The target is a DUF2283 domain-containing protein from a marine sediment metagenome.

Target sequence: MKISYDTLAKAVYIELEKTRVAKTKEFAPEVFLDFDYKGELIGVELLNPGTLYLRKIAKTFHKPELARVHPRVIAEKAYV

Starting antibody Fv, with heavy (HC) and light (LC) chains each numbered sequentially: VH: QVQLVQSGAEVKKPGASVKLSCKASGYTFTDYYMHWVRQAPGQSLEWLGWIDTEDGDTQYSQKFQDRVTITRDTSARTSYMELSSLRSGDTAVYFCARYHRGLKIRYLAYWGKGTLVTVSS VL: DIQMTQSPDSLAVSLGERATINCKSSQSLLNSDIKRNLLAWYQQKPGQPPKVLIYWASTRQSGVPDRFSASGSGTDFTLTISSLQAADVAVYYCHQSLSNSWTFGQGTKVEIK

Structure prediction before any mutation:
Amino acid sequence: MKISYDTLAKAVYIELEKTRVAKTKEFAPEVFLDFDYKGELIGVELLNPGTLYLRKIAKTFHKPELARVHPRVIAEKAYV
Amino acid sequence: QVQLVQSGAEVKKPGASVKLSCKASGYTFTDYYMHWVRQAPGQSLEWLGWIDTEDGDTQYSQKFQDRVTITRDTSARTSYMELSSLRSGDTAVYFCARYHRGLKIRYLAYWGKGTLVTVSS
Amino acid sequence: DIQMTQSPDSLAVSLGERATINCKSSQSLLNSDIKRNLLAWYQQKPGQPPKVLIYWASTRQSGVPDRFSASGSGTDFTLTISSLQAADVAVYYCHQSLSNSWTFGQGTKVEIK
Repeated sequence: MKISYDTLAKAVYIELEKTRVAKTKEFAPEVFLDFDYKGELIGVELLNPGTLYLRKIAKTFHKPELARVHPRVIAEKAYV
Repeated sequence: QVQLVQSGAEVKKPGASVKLSCKASGYTFTDYYMHWVRQAPGQSLEWLGWIDTEDGDTQYSQKFQDRVTITRDTSARTSYMELSSLRSGDTAVYFCARYHRGLKIRYLAYWGKGTLVTVSS
Repeated sequence: DIQMTQSPDSLAVSLGERATINCKSSQSLLNSDIKRNLLAWYQQKPGQPPKVLIYWASTRQSGVPDRFSASGSGTDFTLTISSLQAADVAVYYCHQSLSNSWTFGQGTKVEIK
């Protein structure tokens, strides 16, 4: 799992799997989900990030690693 | 803080190759893509391609794909861009730029200062 | 490749007056999955790398003054500087990132009249 942050756009990307994005869905305002060809969740992009959606996404798509992304990890990336 | 330090200016003859470097600091090098963009004097910007710095996978511009090679050295936290079969039209400033792994916004925020390459007979 | 054509090539505007730059793409820049136009506007001053002003056709980047605004969708886009200042003398580029091969407009040089 790779996490990157654009401090100017305040956009966090969480890469769960390194495969080609087949489809993107806006799950909630400024929360984007990337899916592969098989419909598997492979990435999450958050604008103005908070953690509330990560736990819900983790449950909905059976990706427990998303629930383990602590707000502090996102905050540390915001200063890079 | 994020810093991209590019190699010094180069003067080349037509038919030669050039290999430019971009050393990154202030962030985890393998968590971001590196882009290369050039600008001829008085002309527009031309995107050359990107590299995934983790595994070395690349995407090239169709215009340049036969002549451009982008690589990286993860231990040196450095990306390289090589352009072969140089001609006078390749005289330009060559920039590296960092991009986060998400592709929804798709603009380049962190740029190096650029390297001037001059191709003359 | 998606062609990006700006107009005018250069523009002279008096201080405090409005500057308007147009950009036309050879095909729609709308990403149907996210419902956003993947068009950005950059400002470049001599000896400097480009600086992003606008993304998603109309969203102003953080720290960019309110006098910069942008609009458009599909193939037709506009950047507006509502009250030109000396610091706004630069070349402006539109940029598409919809395709796997990114392209820029030819640029518009903005000068004080």

All structures and binding outcomes described here are computed predictions, not measurements.

The first trial is HC I105→Q in CDR-H3, where the isoleucine rests against target L47. This substitution likely favors complex formation, and the variant becomes the parent sequence. The glutamine hydrogen-bonds to target E45, suggesting that a neutral polar group suits this spot beside an acid. HC Y32 also moves its hydrogen bond from the backbone of target Y5 to target D6.

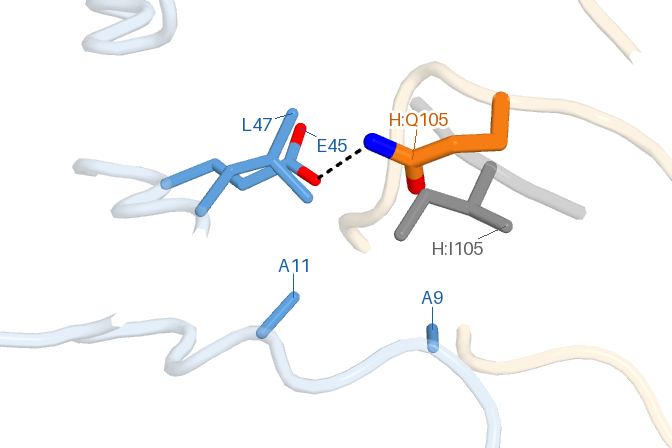
HC I105→Q with target A9, A11, E45 and L47, showing the old side chain in gray, the new one in orange and target residues in blue. Only one of the repeated predictions is pictured each time, with dashes for its possible hydrogen bonds; a bond that most other predictions lack is treated as absent in the text.

Next comes HC E54→Y + Y107→S. E54, in CDR-H2, lies against target K18, while Y107, in CDR-H3, only grazes target L8 and A9. When the pair is modeled, the complex is destabilized, so the parent sequence stays. HC Y54 still lies against target K18, and HC S107 makes no lasting contact. Removing an acid beside a lysine could be the cost, as could losing the ring at 107; the trial cannot separate them.

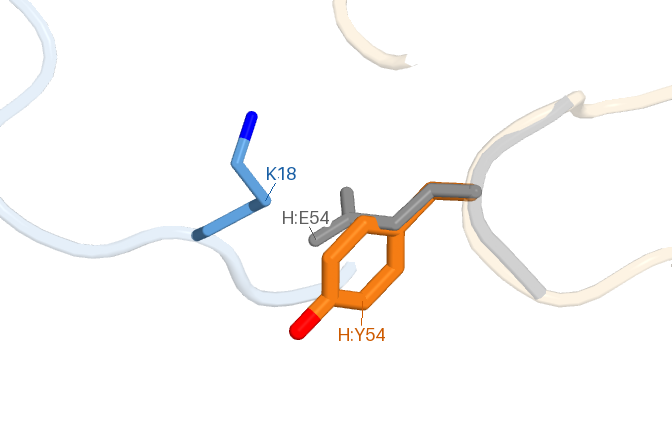
HC E54→Y beside target K18, with the old binder laid onto the new pose.

LC D33→E lengthens a CDR-L1 aspartate that sits against target K23 and T24 and hydrogen-bonds to the T24 backbone. With it applied, binding is presumably maintained, and the parent sequence is unchanged. The glutamate keeps the hydrogen bond and the contact with target K23, so the site appears to accept either length of acid.

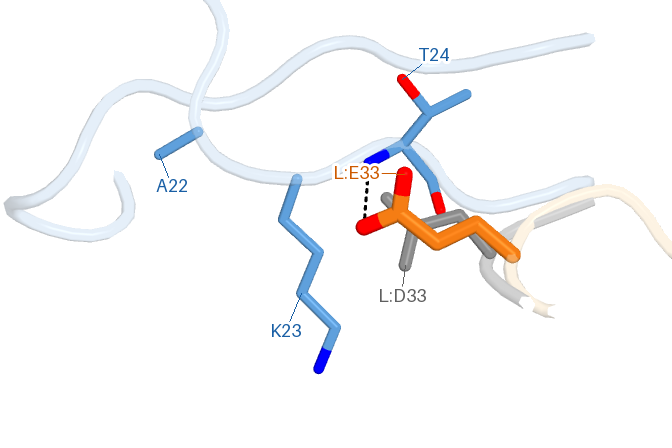
LC D33→E with target A22, K23 and T24.

HC Q105→P replaces the glutamine bonded to target E45. In this variant, the predicted interaction is greatly weakened, and the glutamine stays. Proline makes no stable target contact, and the bonds from HC Y32 to target D6 and from LC D33 to target T24 disappear, although new contacts form elsewhere. Proline restricts the backbone and has no amide hydrogen, so it may distort CDR-H3.

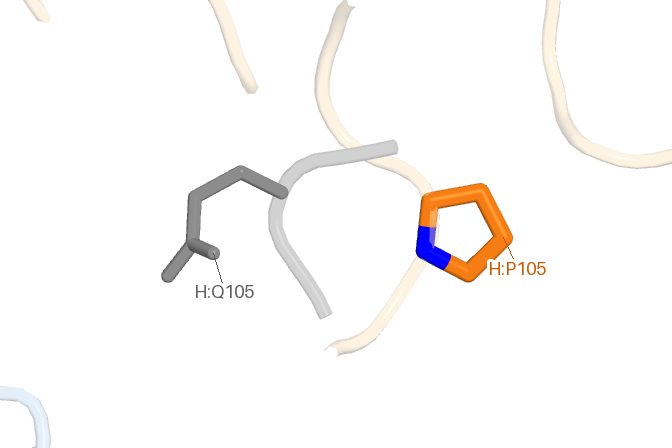
HC Q105→P, with the old binder laid onto the new pose and no target residue near enough to draw.

HC Y32→S removes a CDR-H1 ring that leans on target D6 and hydrogen-bonds to it. The substitution likely leaves complex formation unaffected and is not carried forward. The serine has no persistent contact, but HC H100 now settles against target D6, which may compensate.

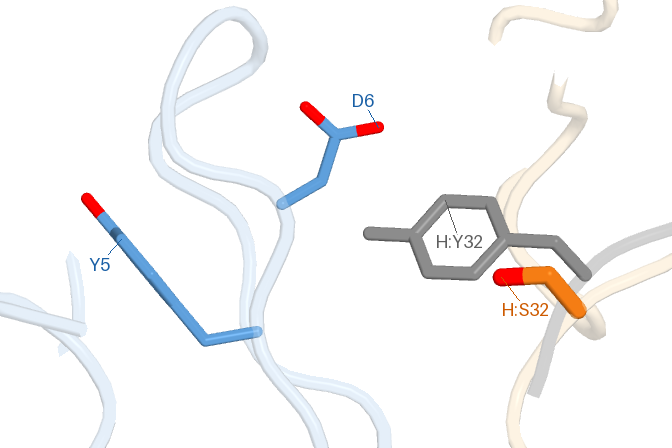
HC Y32→S with target Y5 and D6.

LC D33→N + Q61→Y changes both the aspartate at target K23 and T24 and a CDR-L2 glutamine that hydrogen-bonds to the backbone of target L8. When this combination is modeled, the complex is strongly destabilized, and neither substitution is kept. No reliable binding arrangement emerges, so there are no new contacts to interpret. This trial alone cannot apportion the loss between the missing charge and the added ring.

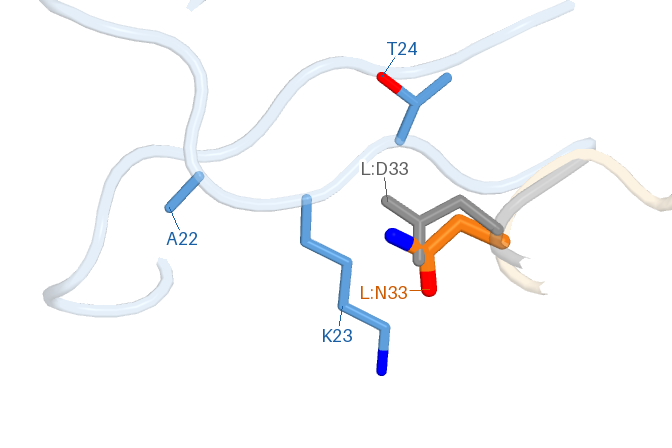
LC D33→N with target A22, K23 and T24.

LC R36→I puts a hydrophobic side chain in place of the CDR-L1 arginine that forms a salt bridge with target E26. With it applied, binding is presumably much reduced, so the arginine remains. The isoleucine touches target F32, but the binder shifts, and HC D31 and Y32 lose their bonds to target K2 and D6. The salt bridge probably helps set the orientation of the whole Fv.

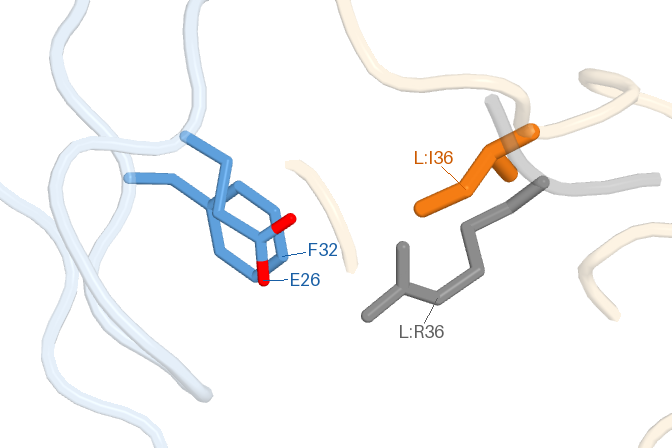
LC R36→I with target E26 and F32.

HC K104→G removes a CDR-H3 lysine that lies along target T24 and F32, pairs with target D34, and hydrogen-bonds through its backbone to target E45. In the glycine variant, the predicted interaction is severely weakened, and the substitution is dropped. The model cannot place the binder with confidence. Lysine plausibly fits because its hydrocarbon stem covers the aromatic surface while its charged tip reaches the acid. Glycine offers neither and also loosens the loop.

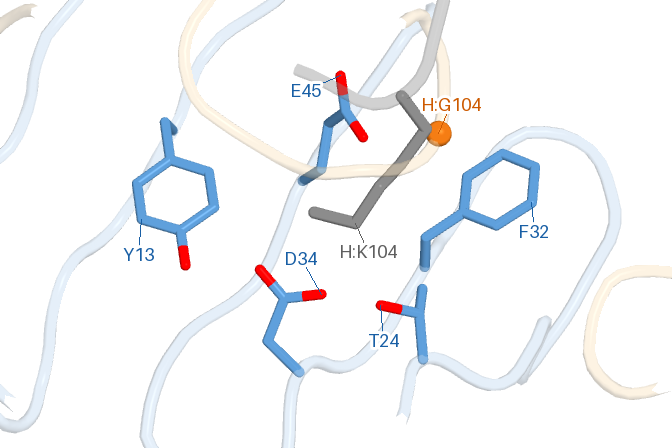
HC K104→G with target Y13, T24, F32, D34 and E45.

LC D33→Y introduces an aromatic ring where the aspartate meets target K23 and T24. It likely disfavors complex formation by a wide margin and is set aside. No dependable placement is found. Since glutamate is tolerated, the cause could be the lost charge, the greater bulk, or both.

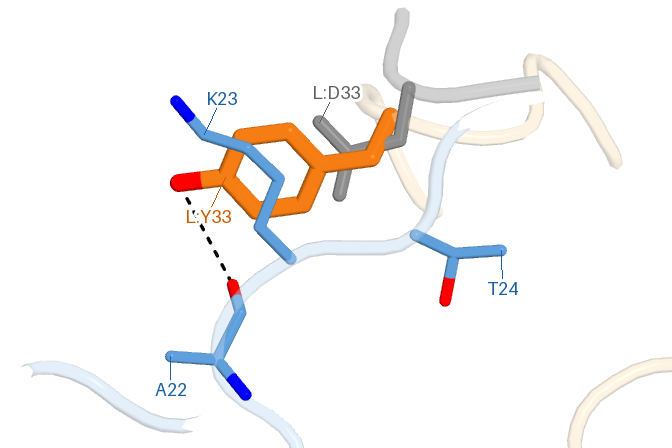
LC D33→Y with target A22, K23 and T24.

LC D33→N, now on its own, gives the same contact with target K23 and T24 an amide of nearly identical size. When it is modeled, the complex is sharply destabilized, again without a trustworthy arrangement, and the aspartate stays. Both acids are accepted here and both neutral residues are not, which points to negative charge near target K23 as the requirement. This substitution is also enough to account for the earlier paired result, leaving the effect of LC Q61→Y unknown.

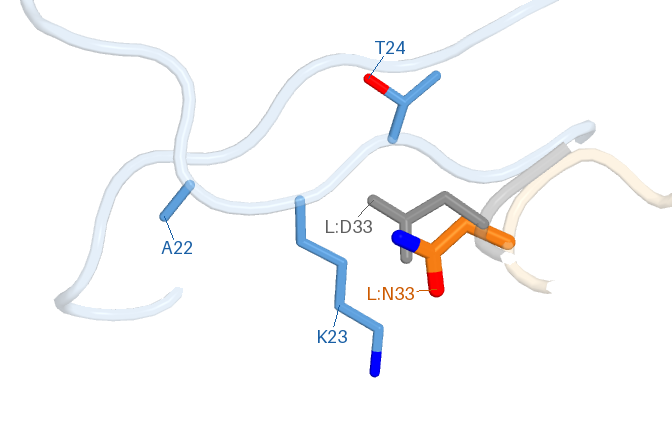
LC D33→N alone, with target A22, K23 and T24.

HC L103→V shortens a CDR-H3 leucine nestled against target D6, A11 and E45. With valine applied, binding is presumably reduced, and the leucine is retained. Valine only brushes those residues and target A9, while HC Y32 and LC Q61 lose their hydrogen bonds to the target. Leucine's extra reach seems necessary to fill this space.

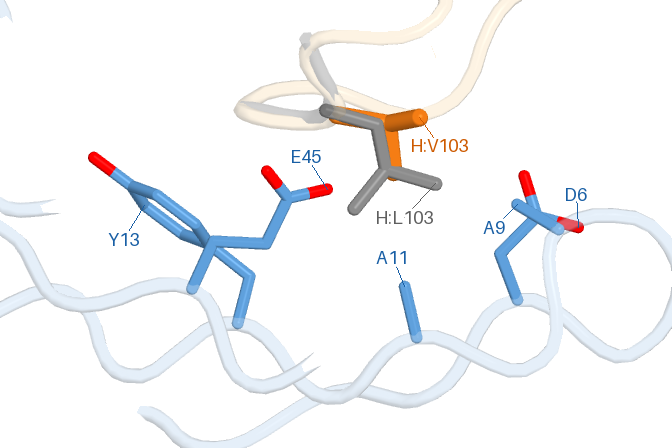
HC L103→V with target D6, A9, A11, Y13 and E45.

HC T30→D + R101→D adds acids to CDR-H1 and CDR-H3. T30 scarcely meets target K2, and R101 rests on target K18, close to the like charges of both lysines. In this variant, the predicted interaction is far weaker, and the parent sequence stands. No confident arrangement is available to explain why. HC R101 pairs with target E15 in the starting design, so an aspartate there may be repelled, but neither substitution is tested alone.

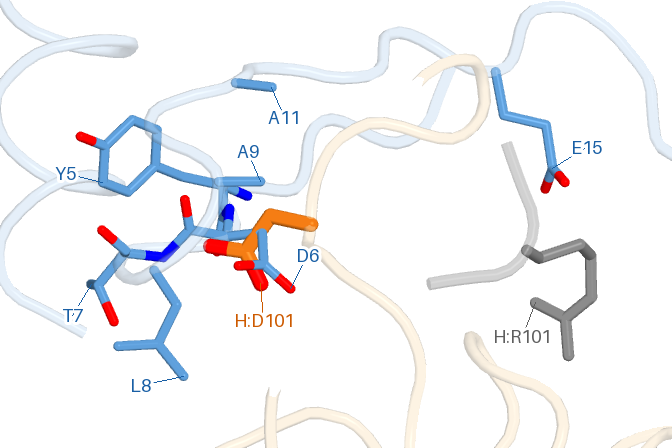
HC R101→D, with the variant laid onto the earlier design's pose near target Y5 through A9, A11 and E15.

HC D52→S + K104→V alters the CDR-H2 aspartate paired with target K18 and the lysine that spans target T24, F32, D34 and E45. The combination likely disfavors complex formation strongly and is not adopted. The serine loses contact, and HC D55 also releases target K18. The valine keeps the packing on target T24 and F32 and the backbone bond to E45, but cannot pair with D34. Lost salt bridges are the probable cause, though the share of each substitution is unknown.

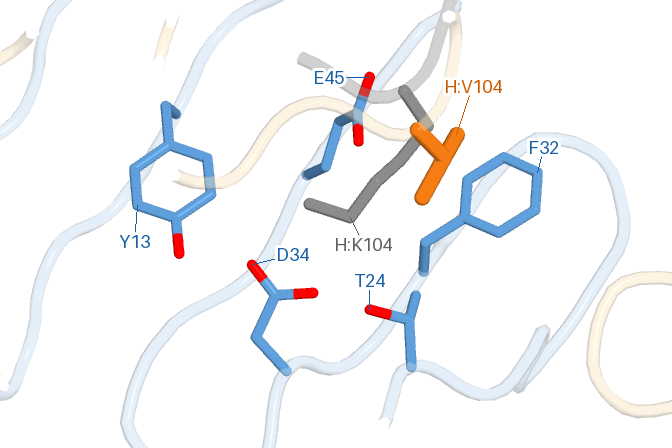
HC K104→V with target Y13, T24, F32, D34 and E45.

HC G102→L adds a side chain at a CDR-H3 position that makes only glancing contact with target Y13, D34 and E45. When it is modeled, the complex is stabilized, and this variant becomes the parent sequence. The leucine packs against target Y13, probably covering aromatic surface that glycine leaves open. HC E54 also takes over the salt bridge to target K18 from HC D52 and D55, so that lysine appears able to change partners.

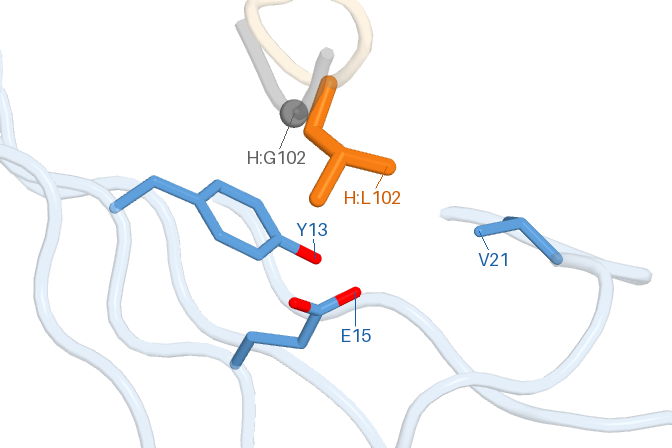
HC G102→L with target Y13, E15 and V21.

HC Q105→R puts a longer, positive side chain in place of the glutamine bonded to target E45. With arginine applied, binding is presumably reduced, so glutamine is kept. Rather than pairing with the acid, the arginine lies against target A9 and hydrogen-bonds to its backbone. It may be too long to engage target E45 from this position.

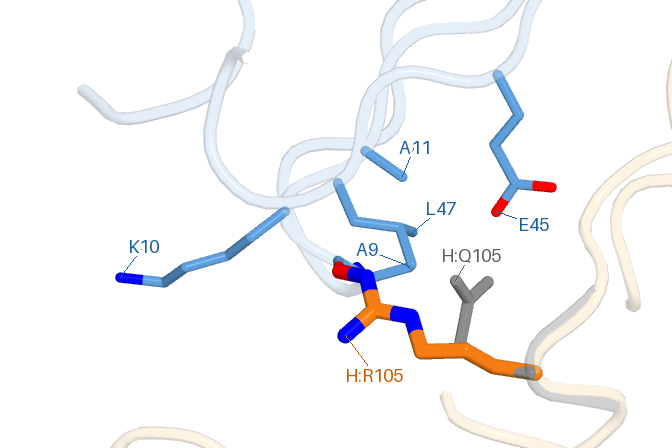
HC Q105→R with target A9, K10, A11, E45 and L47.

HC Y99→N + A109→L changes CDR-H3 residues that have no consistent target contact in the parent sequence. In this variant, the predicted interaction is strengthened, and both substitutions are carried forward. The leucine reaches target L8 and A9, while the asparagine stays out of contact. Hydrophobic packing on that target loop is the visible explanation, but an indirect effect of HC N99 on CDR-H3 cannot be excluded.

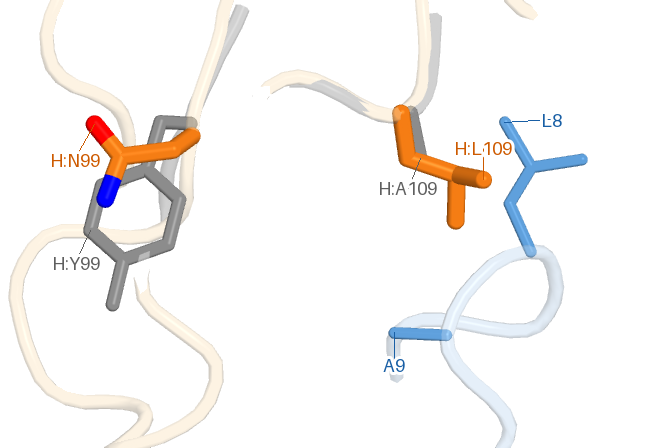
HC Y99→N + A109→L with target L8 and A9.

HC Y32→F removes just the hydroxyl from the tyrosine that contacts and hydrogen-bonds to target D6. This likely disfavors complex formation, and tyrosine stays. The ring remains against target D6 without the bond, and LC S62 loses its packing on target K10. Serine is tolerated in an earlier parent sequence, so the bond itself may be dispensable; the penalty may come from holding a nonpolar ring against an acid.

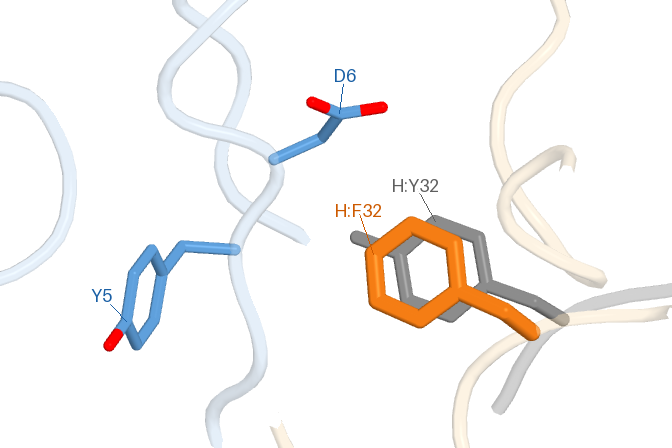
HC Y32→F with target Y5 and D6.

LC T59→S trims a CDR-L2 threonine that has no regular contact with the target. When it is modeled, the complex is essentially unaffected, and the parent sequence is retained. The serine is also out of contact, as expected for a conservative change away from the interface.

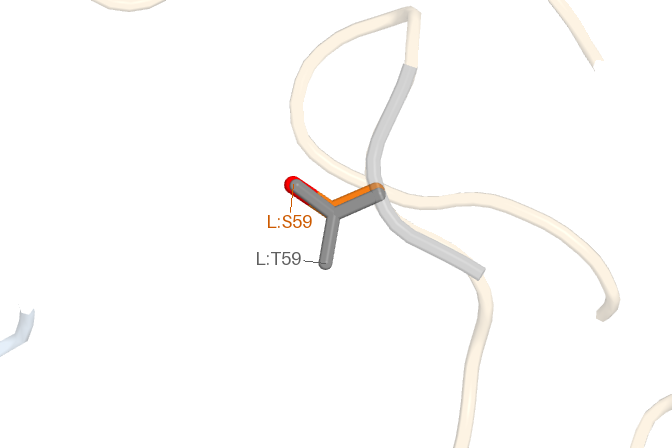
LC T59→S, with no target residue near enough to draw.

The best design overall carries HC Y99→N + G102→L + I105→Q + A109→L. It is predicted to bind far better than the starting design, with a confidently modeled interface.

Final sequence: VH: QVQLVQSGAEVKKPGASVKLSCKASGYTFTDYYMHWVRQAPGQSLEWLGWIDTEDGDTQYSQKFQDRVTITRDTSARTSYMELSSLRSGDTAVYFCARNHRLLKQRYLLYWGKGTLVTVSS VL: DIQMTQSPDSLAVSLGERATINCKSSQSLLNSDIKRNLLAWYQQKPGQPPKVLIYWASTRQSGVPDRFSASGSGTDFTLTISSLQAADVAVYYCHQSLSNSWTFGQGTKVEIK

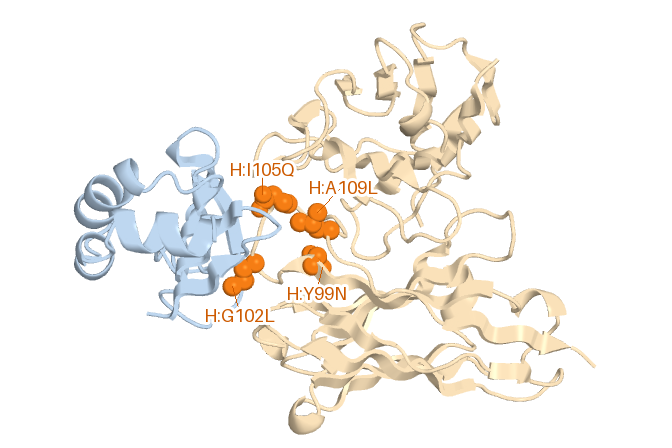
The whole final complex, with the target in pale blue, the binder in pale orange and side chains that differ from the start as orange spheres.

The predictions favor a binder whose CDR-H3 supplies hydrophobic bulk between charged anchors. They favor leucine at HC 102 against target Y13, and leucine over valine at HC 103 against target D6, A11, Y13 and E45. Leucine at HC 109 covers target L8 and A9, though it is tested only alongside HC N99. HC 104 is best kept as lysine, lying over target T24 and F32 and pairing with D34 and E45. At HC 105, glutamine fares better than isoleucine, arginine or proline. In the final model it rests on target L47, so its earlier bond to E45 may not be the whole reason.

Around this core, the predictions favor complementary charges: an acid at LC 33 for target K23, and arginine at LC 36 for target E26. The final model also pairs HC D31, E54, R98 and R101 with target K2, K18, D6 and E15, respectively, and packs LC I34 and W56 on target F32, though none of these binder residues is varied alone. Beside target D6, HC 32 accepts tyrosine or serine more readily than phenylalanine. The changes to avoid are neutralizing LC 33, trading the LC 36 salt bridge for hydrophobic contact, shrinking HC 103 or 104, and placing proline at HC 105.